The binding site on this target, a PTS EIIA type-1 domain-containing protein from the Terrabacteria group, sets a nonpolar patch among acidic side chains. A binder must cover the patch while giving polar partners to any charges that it shields from water. The candidate here is a helical minibinder of 81 residues.

Target sequence: MFHMFKKKTEDSTRVILATQSGEAFPLSAINDPAFAALGDGVCVLPTDGKVYAPVDGKVAAVAETGHALGIVSDDGAEFLIHIGVDTVELQGQGFKLHVTAGQTVKAGALLCEADLDLIRKSGFQPHTAVLLTNADEFEVEEIFAGEVRAGKDKLFSFRKK

Starting binder: QKKKEPEKEVKRFERRILDLMVIYFNIEKMRVVIEYLEADPDDEDDKDVFRLFLAIKRIRLRKIARKFEKALPKYAKKLKQ

A model of the two together, with the target as the first chain:
């Protein structure tokens, strides 16, 4: 059957790309009220430490320790990328930033590198939260759980409310 | 002795909240800066839109801060279960 008409939801739908290679789960799988308070999204259990931009936009924030970043998409969606759990306590060890706040990026651009072995050896979980944080303006539509390749595979879709 | 172990986990969770608060508020700070710089200072409609944006963001920031305030007792309750 040929589809001759656009679906209503697909006209407004945007997709973000996987920020790391690994396995993606719904954010609810963490069951953590601190992450849940900020927004909706996914976590990625990474197989590789390189972290990539999920969407075209601007780098809105970088943690000085390099473990967390914020991106605002061109259409105003706000994303928070937090690498590992409690990894601020590494005080910058194992993180290398490739971007600064205010920088324009395209989806798939390298943002930073994380040493996954150091994170695990230090006793921290290596999974990365990827959150849509302005839920009053945008909503997560579909999560593409399972194996993902950074910068290539879909991570989740969202739309403007 | 028993209290010290839960107190250590509560303190770790408090630091987790603080970490998330800092990065989130920095995202919002930059968002405000971007919207301010994109508004035409001589266009009253742009000024009105920016003022509305600020009002909405103040409400959201208060809501998120309240969610973080409540997250600690929620986490402590979960530890007891």
């Amino acid at each position: 059957m040929f589809h001759m008409f656009k679906k209503k939801t697909e006209d407004s739908t945007r997709v973000i790309l996987a920020t790391q290679s690994g396995e993606a789960f719904p954010l609810s799988a963490i069951n953590d009220p601190a992450f849940a308070a900020l927004g909706d999204g996914v976590c990625v259990l990474p197989t590789d430490g390189k972290v990539y931009a999920p969407v075209d936009g601007k780098v809105a924030a970088v943690a000085e320790t390099g473990h967390a970043l914020g991106i605002v998409s061109d259409d105003g969606a706000e994303f928070l990328i937090h690498i590992g759990v409690d990894t601020v306590e590494l005080q910058g060890q194992g993180f290398k930033l490739h971007v600064t706040a205010g920088q324009t990026v395209k989806a798939g651009a390298l943002l930073c590198e994380a040493d996954l072995d150091l994170i695990r050896k230090s006793g921290f979980q290596p999974h990365t939260a990827v959150l849509l944080t302005n839920a009053d303006e945008f909503e997560v539509e579909e999560i593409f759980a399972g194996e993902v390749r950074a910068g290539k595979d879909k991570l989740f879709s969202f739309r403007k409310k | 002795q028993k209290k010290k172990e839960p107190e250590k986990e509560v303190k770790r969770f408090e630091r987790r909240i603080l970490d998330l608060m800092v990065i989130y508020f920095n995202i919002e700070k930059m968002r405000v800066v971007i919207e301010y710089l994109e508004a035409d200072p001589d266009d009253e409609d742009d000024k009105d839109v920016f003022r509305l944006f600020l009002a909405i963001k103040r409400i959201r920031l208060r809501k998120i801060a309240r969610k973080f305030e409540k997250a600690l007792p929620k986490y402590a309750k979960k530890l007891k279960q």

Every structure described here, and every gain, loss or tie, is a computed estimate rather than a measurement.

The binder's first helix runs across the target's Phe35, Leu38 and Leu80, with arginines reaching toward Asp32, Glu78, Asp86 and Glu89. Its second helix adds contacts around the target's Pro33 and Ala37. Each step edits the binder and is compared with the parent, the best design up to that point.

## Step 1: positions 76 and 78

Ala76→Lys + Lys78→Glu, both in the second helix, is expected to help. Position 76 has no lasting contact with the target in either form. The binder's Lys78 donates a hydrogen bond to the backbone of target Asn31, whereas its replacement only grazes target Pro33. These contacts do not explain the gain. Both edits are carried forward in the new parent.

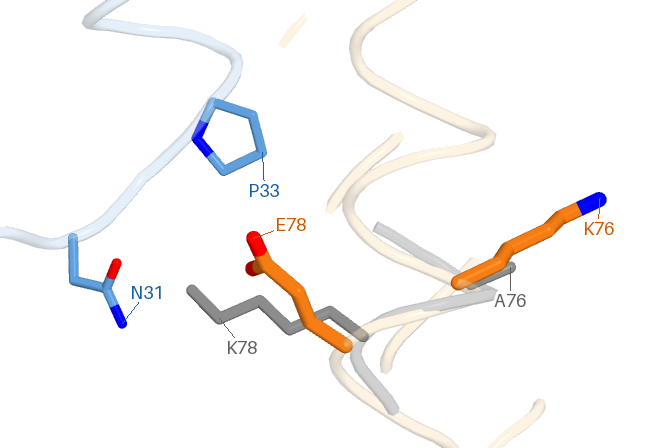
Lys78→Glu and Ala76→Lys are shown with target Asn31 and Pro33, with old side chains in gray, new ones in orange and target residues in blue. Dashes in these pictures mark polar contacts in a single prediction; some don't hold up in repeat predictions, and the text doesn't count them.

## Step 2: positions 13 and 31

With Phe13→Tyr + Arg31→Lys in the first helix, the modelled interface deteriorates sharply. Tyr13 keeps the phenylalanine's contact with target Ala34 but loses Pro33. Lys31 preserves the salt bridge to target Glu78, but gives up the arginine's contact with Val72 and its hydrogen bond to the Gly76 backbone. Binder Met30 also leaves target Ala101. Even conservative edits can shed contacts, though either could be responsible here. The parent stays.

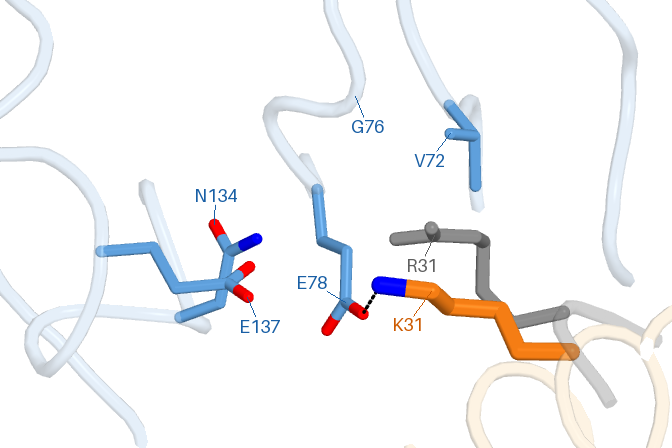
Arg31→Lys is shown with target Val72, Gly76 and Glu78.

## Step 3: positions 15 and 30

The predicted effect of Arg15→Ile + Met30→Phe is strongly negative, and the pair is dropped. In the parent's first helix, Arg15 forms a salt bridge with target Glu89, and Met30 lies against target Ala60 and Ala101. The variant cannot be placed reliably, so its contacts are unknown. Isoleucine cannot pair with a carboxylate, and a rigid ring may fit poorly where a flexible chain sat.

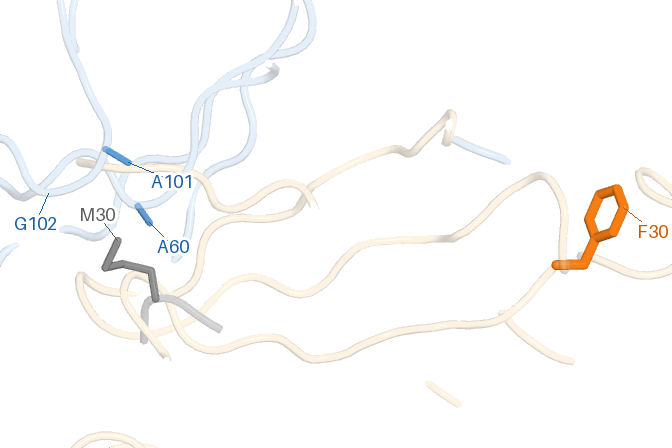
Met30→Phe is laid onto the parent's pose beside target Ala60, Ala101 and Gly102.

## Step 4: positions 13 and 71

Phe13→Leu + Ala71→Glu is computed to be highly unfavorable and is not kept. The parent's Phe13, on the first helix, covers target Pro33 and Ala34, while Ala71 meets the same proline from the second helix. No dependable arrangement emerges for the variant. Plausibly, this nonpolar spot suffers from losing the aromatic face, from gaining a charged neighbor, or from both.

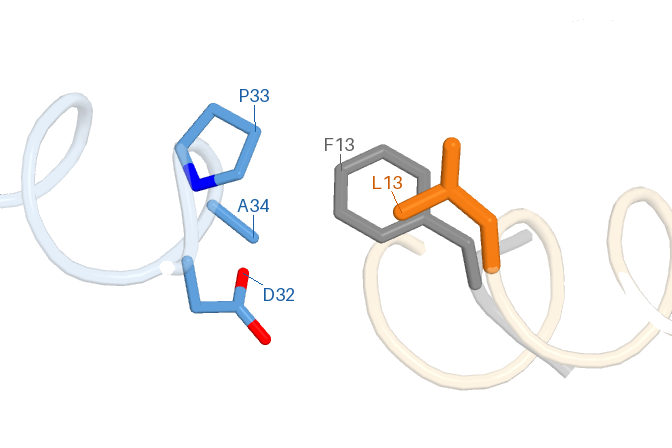
Phe13→Leu is shown with target Asp32, Pro33 and Ala34.

## Step 5: positions 30 and 57

Met30→Leu + Lys57→Gln is expected to hurt considerably, leaving the parent in place. The variant's position on the target is uncertain. Leucine introduces a branch where the binder's Met30 rests on target Ala60 and Ala101. Glutamine removes the charge that lets Lys57, on the second helix, form a salt bridge with target Glu78. Shape and charge change together, so their costs cannot be separated.

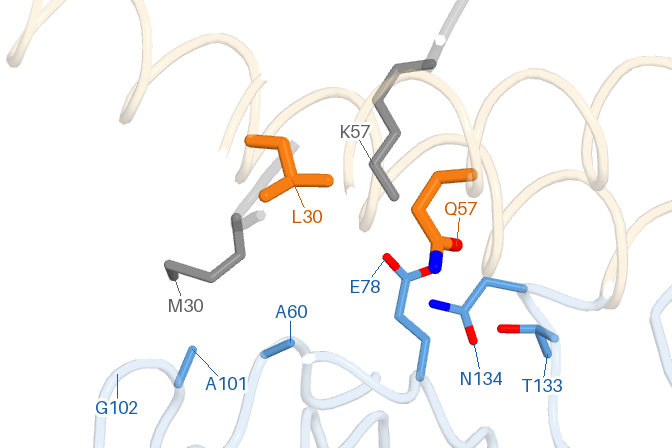
Met30→Leu and Lys57→Gln are laid onto the parent's pose near target Ala60, Ala101 and Glu78.

## Step 6: positions 23 and 30

Ile23→Ala + Met30→Gln leaves the modelled interface about as good as before. Ile23, midway along the first helix, touches target Ala61, Val62, Ala63, Ala68, Leu69 and Leu80, and alanine retains only Leu80. Gln30 still reaches target Ala60 but not Ala101, and binder Ile27 loses Ala60. The lost packing may be dispensable, or one edit may offset the other. Neither is carried forward.

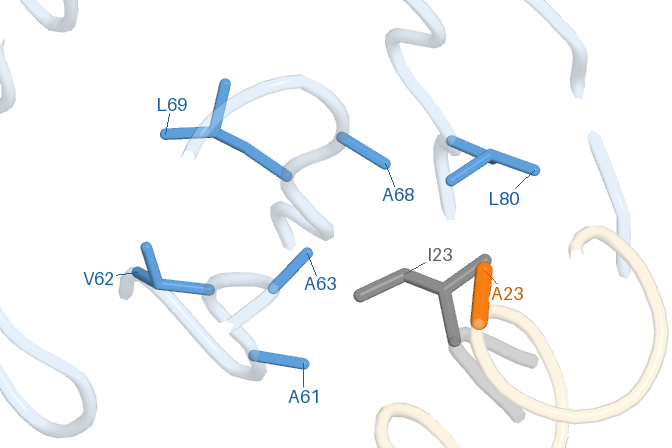
Ile23→Ala is shown with target Ala61, Val62, Ala63, Ala68, Leu69 and Leu80.

## Step 7: positions 19 and 60

For Asp19→Lys + Arg60→Met, the predicted effect is heavily negative, and the parent stands. Asp19, in the first helix, hydrogen-bonds to target His67 and His82 and touches Val88. Arg60, in the second, donates a hydrogen bond to the target's Thr133 backbone and lies against Asp136. The variant has no trustworthy placement. Lysine cannot accept hydrogen bonds from histidines as a carboxylate can, and methionine offers no side-chain donor, so either edit could be costly.

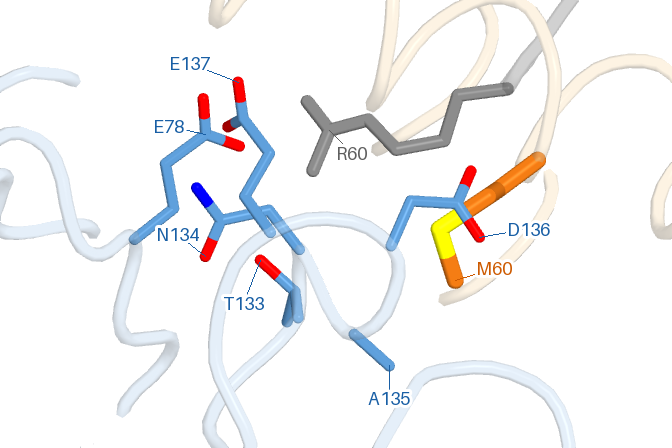
Arg60→Met is laid onto the parent's pose near target Thr133, Asn134 and Asp136.

## Step 8: positions 20 and 28

The first-helix pair Leu20→Ile + Glu28→Lys is computed to be very unfavorable and is set aside. Ile20 keeps the leucine's target neighbors, Ala34, Phe35, Leu38 and His82. Lys28 turns a like-charge approach to target Glu78 into a salt bridge. Elsewhere, binder Arg60 trades its hydrogen bond to Thr133 for a salt bridge with Asp136, and Ile23 loses target Ala61 and Val62. The contacts give no clear reason for so large a loss, although isoleucine's branch near the backbone may alter the fit.

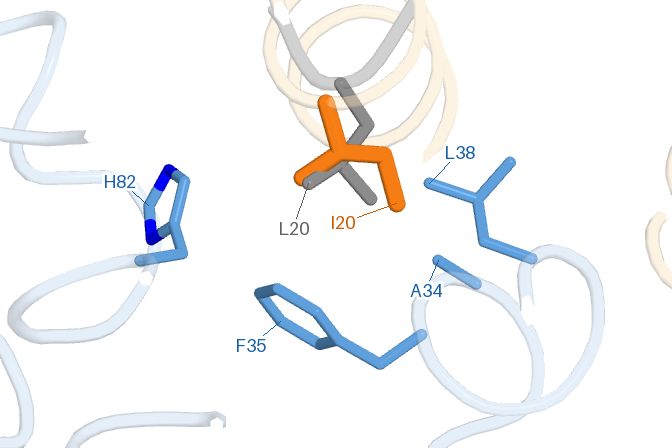
Leu20→Ile is shown with target Ala34, Phe35, Leu38 and His82.

## Step 9: positions 13 and 16

Phe13→Leu + Arg16→Phe is expected to hurt badly, and the parent is retained. Arg16, about one helical turn from Phe13, forms salt bridges with target Asp32 and Asp86 and touches Ala34 and Val85. Phenylalanine cannot compensate those charges, while Leu13 again removes the ring that covered target Pro33 and Ala34. With the variant's placement unresolved, both explanations remain inferences.

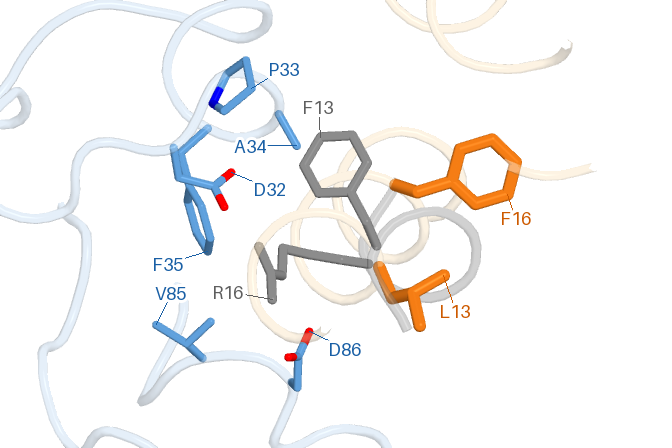
Arg16→Phe and Phe13→Leu are laid onto the parent's pose near target Asp32, Pro33, Ala34 and Asp86.

## Step 10: positions 23 and 74

The modelled interface deteriorates greatly with Ile23→Leu + Lys74→Leu, so neither is adopted. In the parent, Ile23 sits among target Ala63, Ala68, Leu80 and their neighbors, and Lys74 on the second helix just brushes target Pro33. The variant settles into no reliable position. Since alanine at 23 was tolerated in another pair, lost packing alone is an unlikely cause. Leucine's shape may be awkward there, or the lysine's charge may matter.

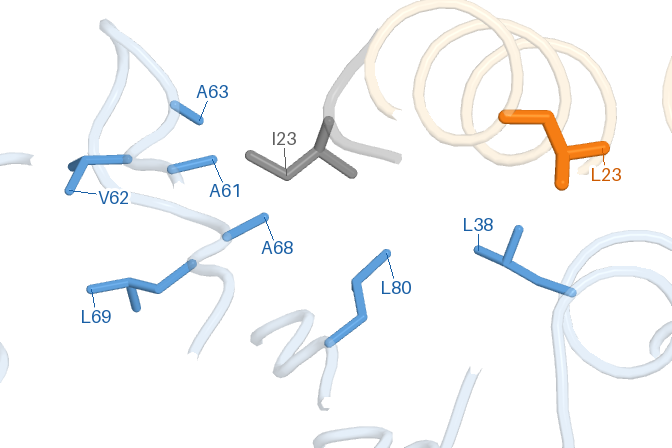
Ile23→Leu is laid onto the parent's pose among target Ala63, Ala68, Leu69 and Leu80.

## Step 11: positions 17 and 60

The predicted effect of Ile17→Leu + Arg60→Lys is roughly neutral. On the first helix, Leu17 makes fuller contact with target Ala34 than isoleucine does. Lys60 loses the hydrogen bond to the target's Thr133 backbone, but stays against Asp136 and forms a salt bridge with Glu137. This acidic loop seems to accept either positive side chain. The parent is unchanged.

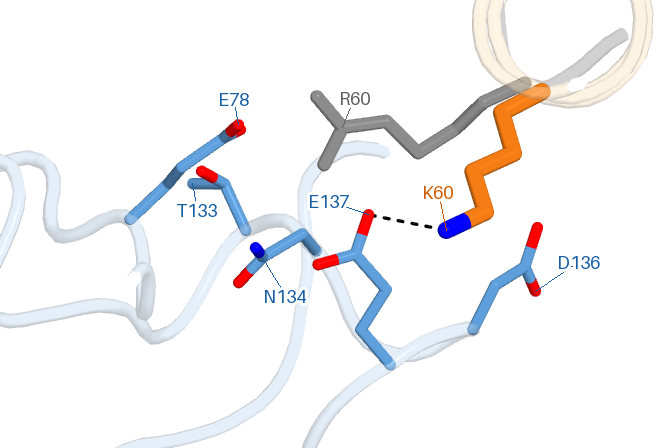
Arg60→Lys is shown with target Thr133, Asp136 and Glu137.

## Step 12: positions 16 and 68

Arg16→Gln + Phe68→Leu is computed to be severely unfavorable and is discarded. Glutamine is polar, but cannot reproduce the arginine's salt bridges to target Asp32 and Asp86. Leucine offers less surface than Phe68, which covers target Ala34, Ala37 and Leu38 from the second helix. The variant's contacts cannot be read with confidence, and either loss might account for the result.

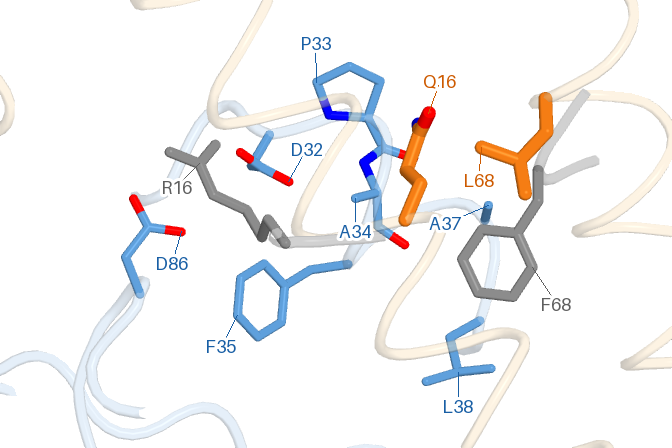
Arg16→Gln and Phe68→Leu are laid onto the parent's pose near target Asp32, Asp86, Ala37 and Leu38.

## Step 13: positions 17 and 31

Ile17→Gln + Arg31→Gln is expected to make little difference, and the parent remains. Position 17 only skims target Ala34 in either form. Gln31 keeps contact with target Val72 and replaces the Glu78 salt bridge with a hydrogen bond, while the bond to Gly76 disappears. Binder Arg60 exchanges its Thr133 hydrogen bond for salt bridges to Asp136 and Glu137, and Ile23 loses target Ala61 and Val62. Charge at 31 thus appears optional, which casts some suspicion on Tyr13 in step 2.

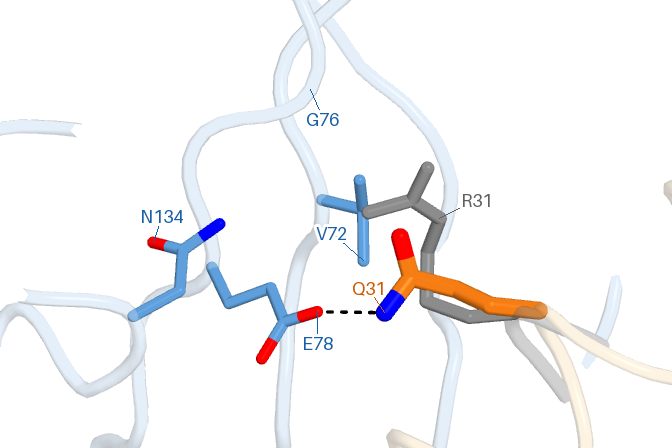
Arg31→Gln is shown with target Val72, Gly76 and Glu78.

## Step 14: positions 38 and 41

With Glu38→Lys + Pro41→Lys, the modelled interface improves, and both edits enter the parent. Binder position 38 lies late in the first helix and 41 in the following loop, and neither holds a steady contact before or after. Elsewhere, Lys57 gains a salt bridge to target Glu137, while Ile23 loses target Ala61 and Val62. Added positive charge may suit this acidic surface at a distance, or removing proline may let the loop adjust.

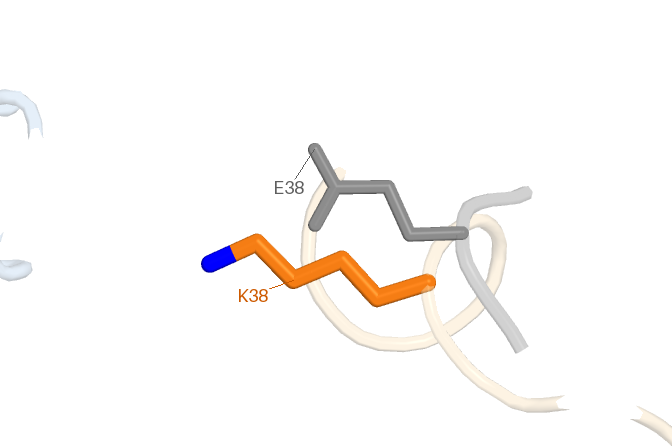
Glu38→Lys is shown on the binder, with no target residue close enough to be drawn.

## Step 15: positions 30 and 35

Met30→Phe + Glu35→Asp, both in the first helix, has a markedly negative predicted effect and is not retained. Phe30 adds target Lys58 and Gly102 to the methionine's contact with Ala60, while position 35 stays clear of the target. However, the binder loses Arg15's packing against Glu89, Lys57's salt bridge to Glu137 and Arg60's hydrogen bond to the Leu38 backbone. The ring may shift the binder, though aspartate also favors helices less than glutamate does.

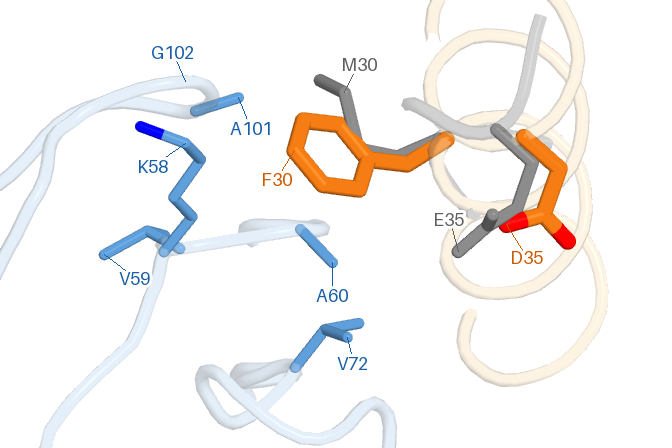
Met30→Phe is shown with target Lys58, Ala60 and Gly102.

## Step 16: positions 23 and 68

Ile23→Val + Phe68→Ile is expected to hurt, and the parent is kept. Val23 holds on to target Leu80 but loses Ala63 and Ala68. Ile68 loses target Leu38 and only grazes Ala37. New contacts from binder Ile17 to Ala34 and Met21 to Leu38 apparently fail to compensate. Given the earlier tie with alanine at 23, losing the ring at 68 is the likelier cause, though it is not tested alone.

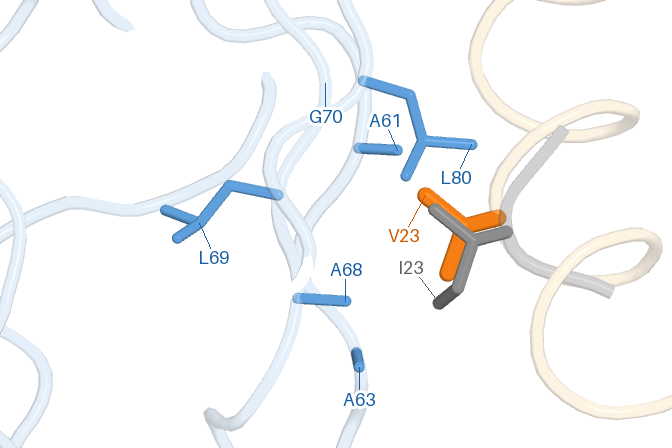
Ile23→Val is shown with target Ala63, Ala68 and Leu80.

## What the predictions favor

The best design is the parent from step 14, carrying Ala76→Lys + Lys78→Glu + Glu38→Lys + Pro41→Lys. It is computed to be far more favorable than the start, and its modelled interface is well defined.

Final binder: QKKKEPEKEVKRFERRILDLMVIYFNIEKMRVVIEYLKADKDDEDDKDVFRLFLAIKRIRLRKIARKFEKALPKYKKELKQ

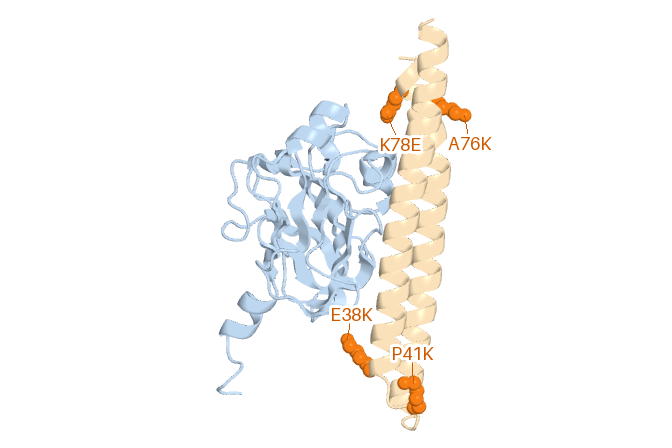
The final complex shows the target in pale blue, the binder in pale orange and the side chains that differ from the start as orange spheres.

All the retained edits lie at or beyond the rim of the interface. Because edits come in pairs, the preferences at individual positions are inferences.

The predictions favor a nonpolar core of binder Leu20, Ile23, Tyr24 and Ile27 over the target's Phe35, Leu38 and Leu80, flanked by phenylalanines at 13 and 68 against the stretch from Pro33 to Leu38. They also favor keeping the binder's polar anchors: Arg16 between target Asp32 and Asp86, Asp19 at His67 and His82, Arg15 at Glu89, and positive side chains at 57 and 60 toward Glu78, Asp136 and Glu137. Position 30 seems to suit a flexible, unbranched chain, methionine or glutamine, and 31 accepts arginine or glutamine. Position 17 is permissive, and extra positive charge near the end of the first helix may help.

The changes to avoid, on these predictions, are replacing either phenylalanine, removing the anchoring charges at 15, 16, 19, 57 or 60, and putting a ring or branch at 30. Swaps between leucine and isoleucine at 20 or 23 also call for caution, since similar chemistry does not guarantee a similar fit.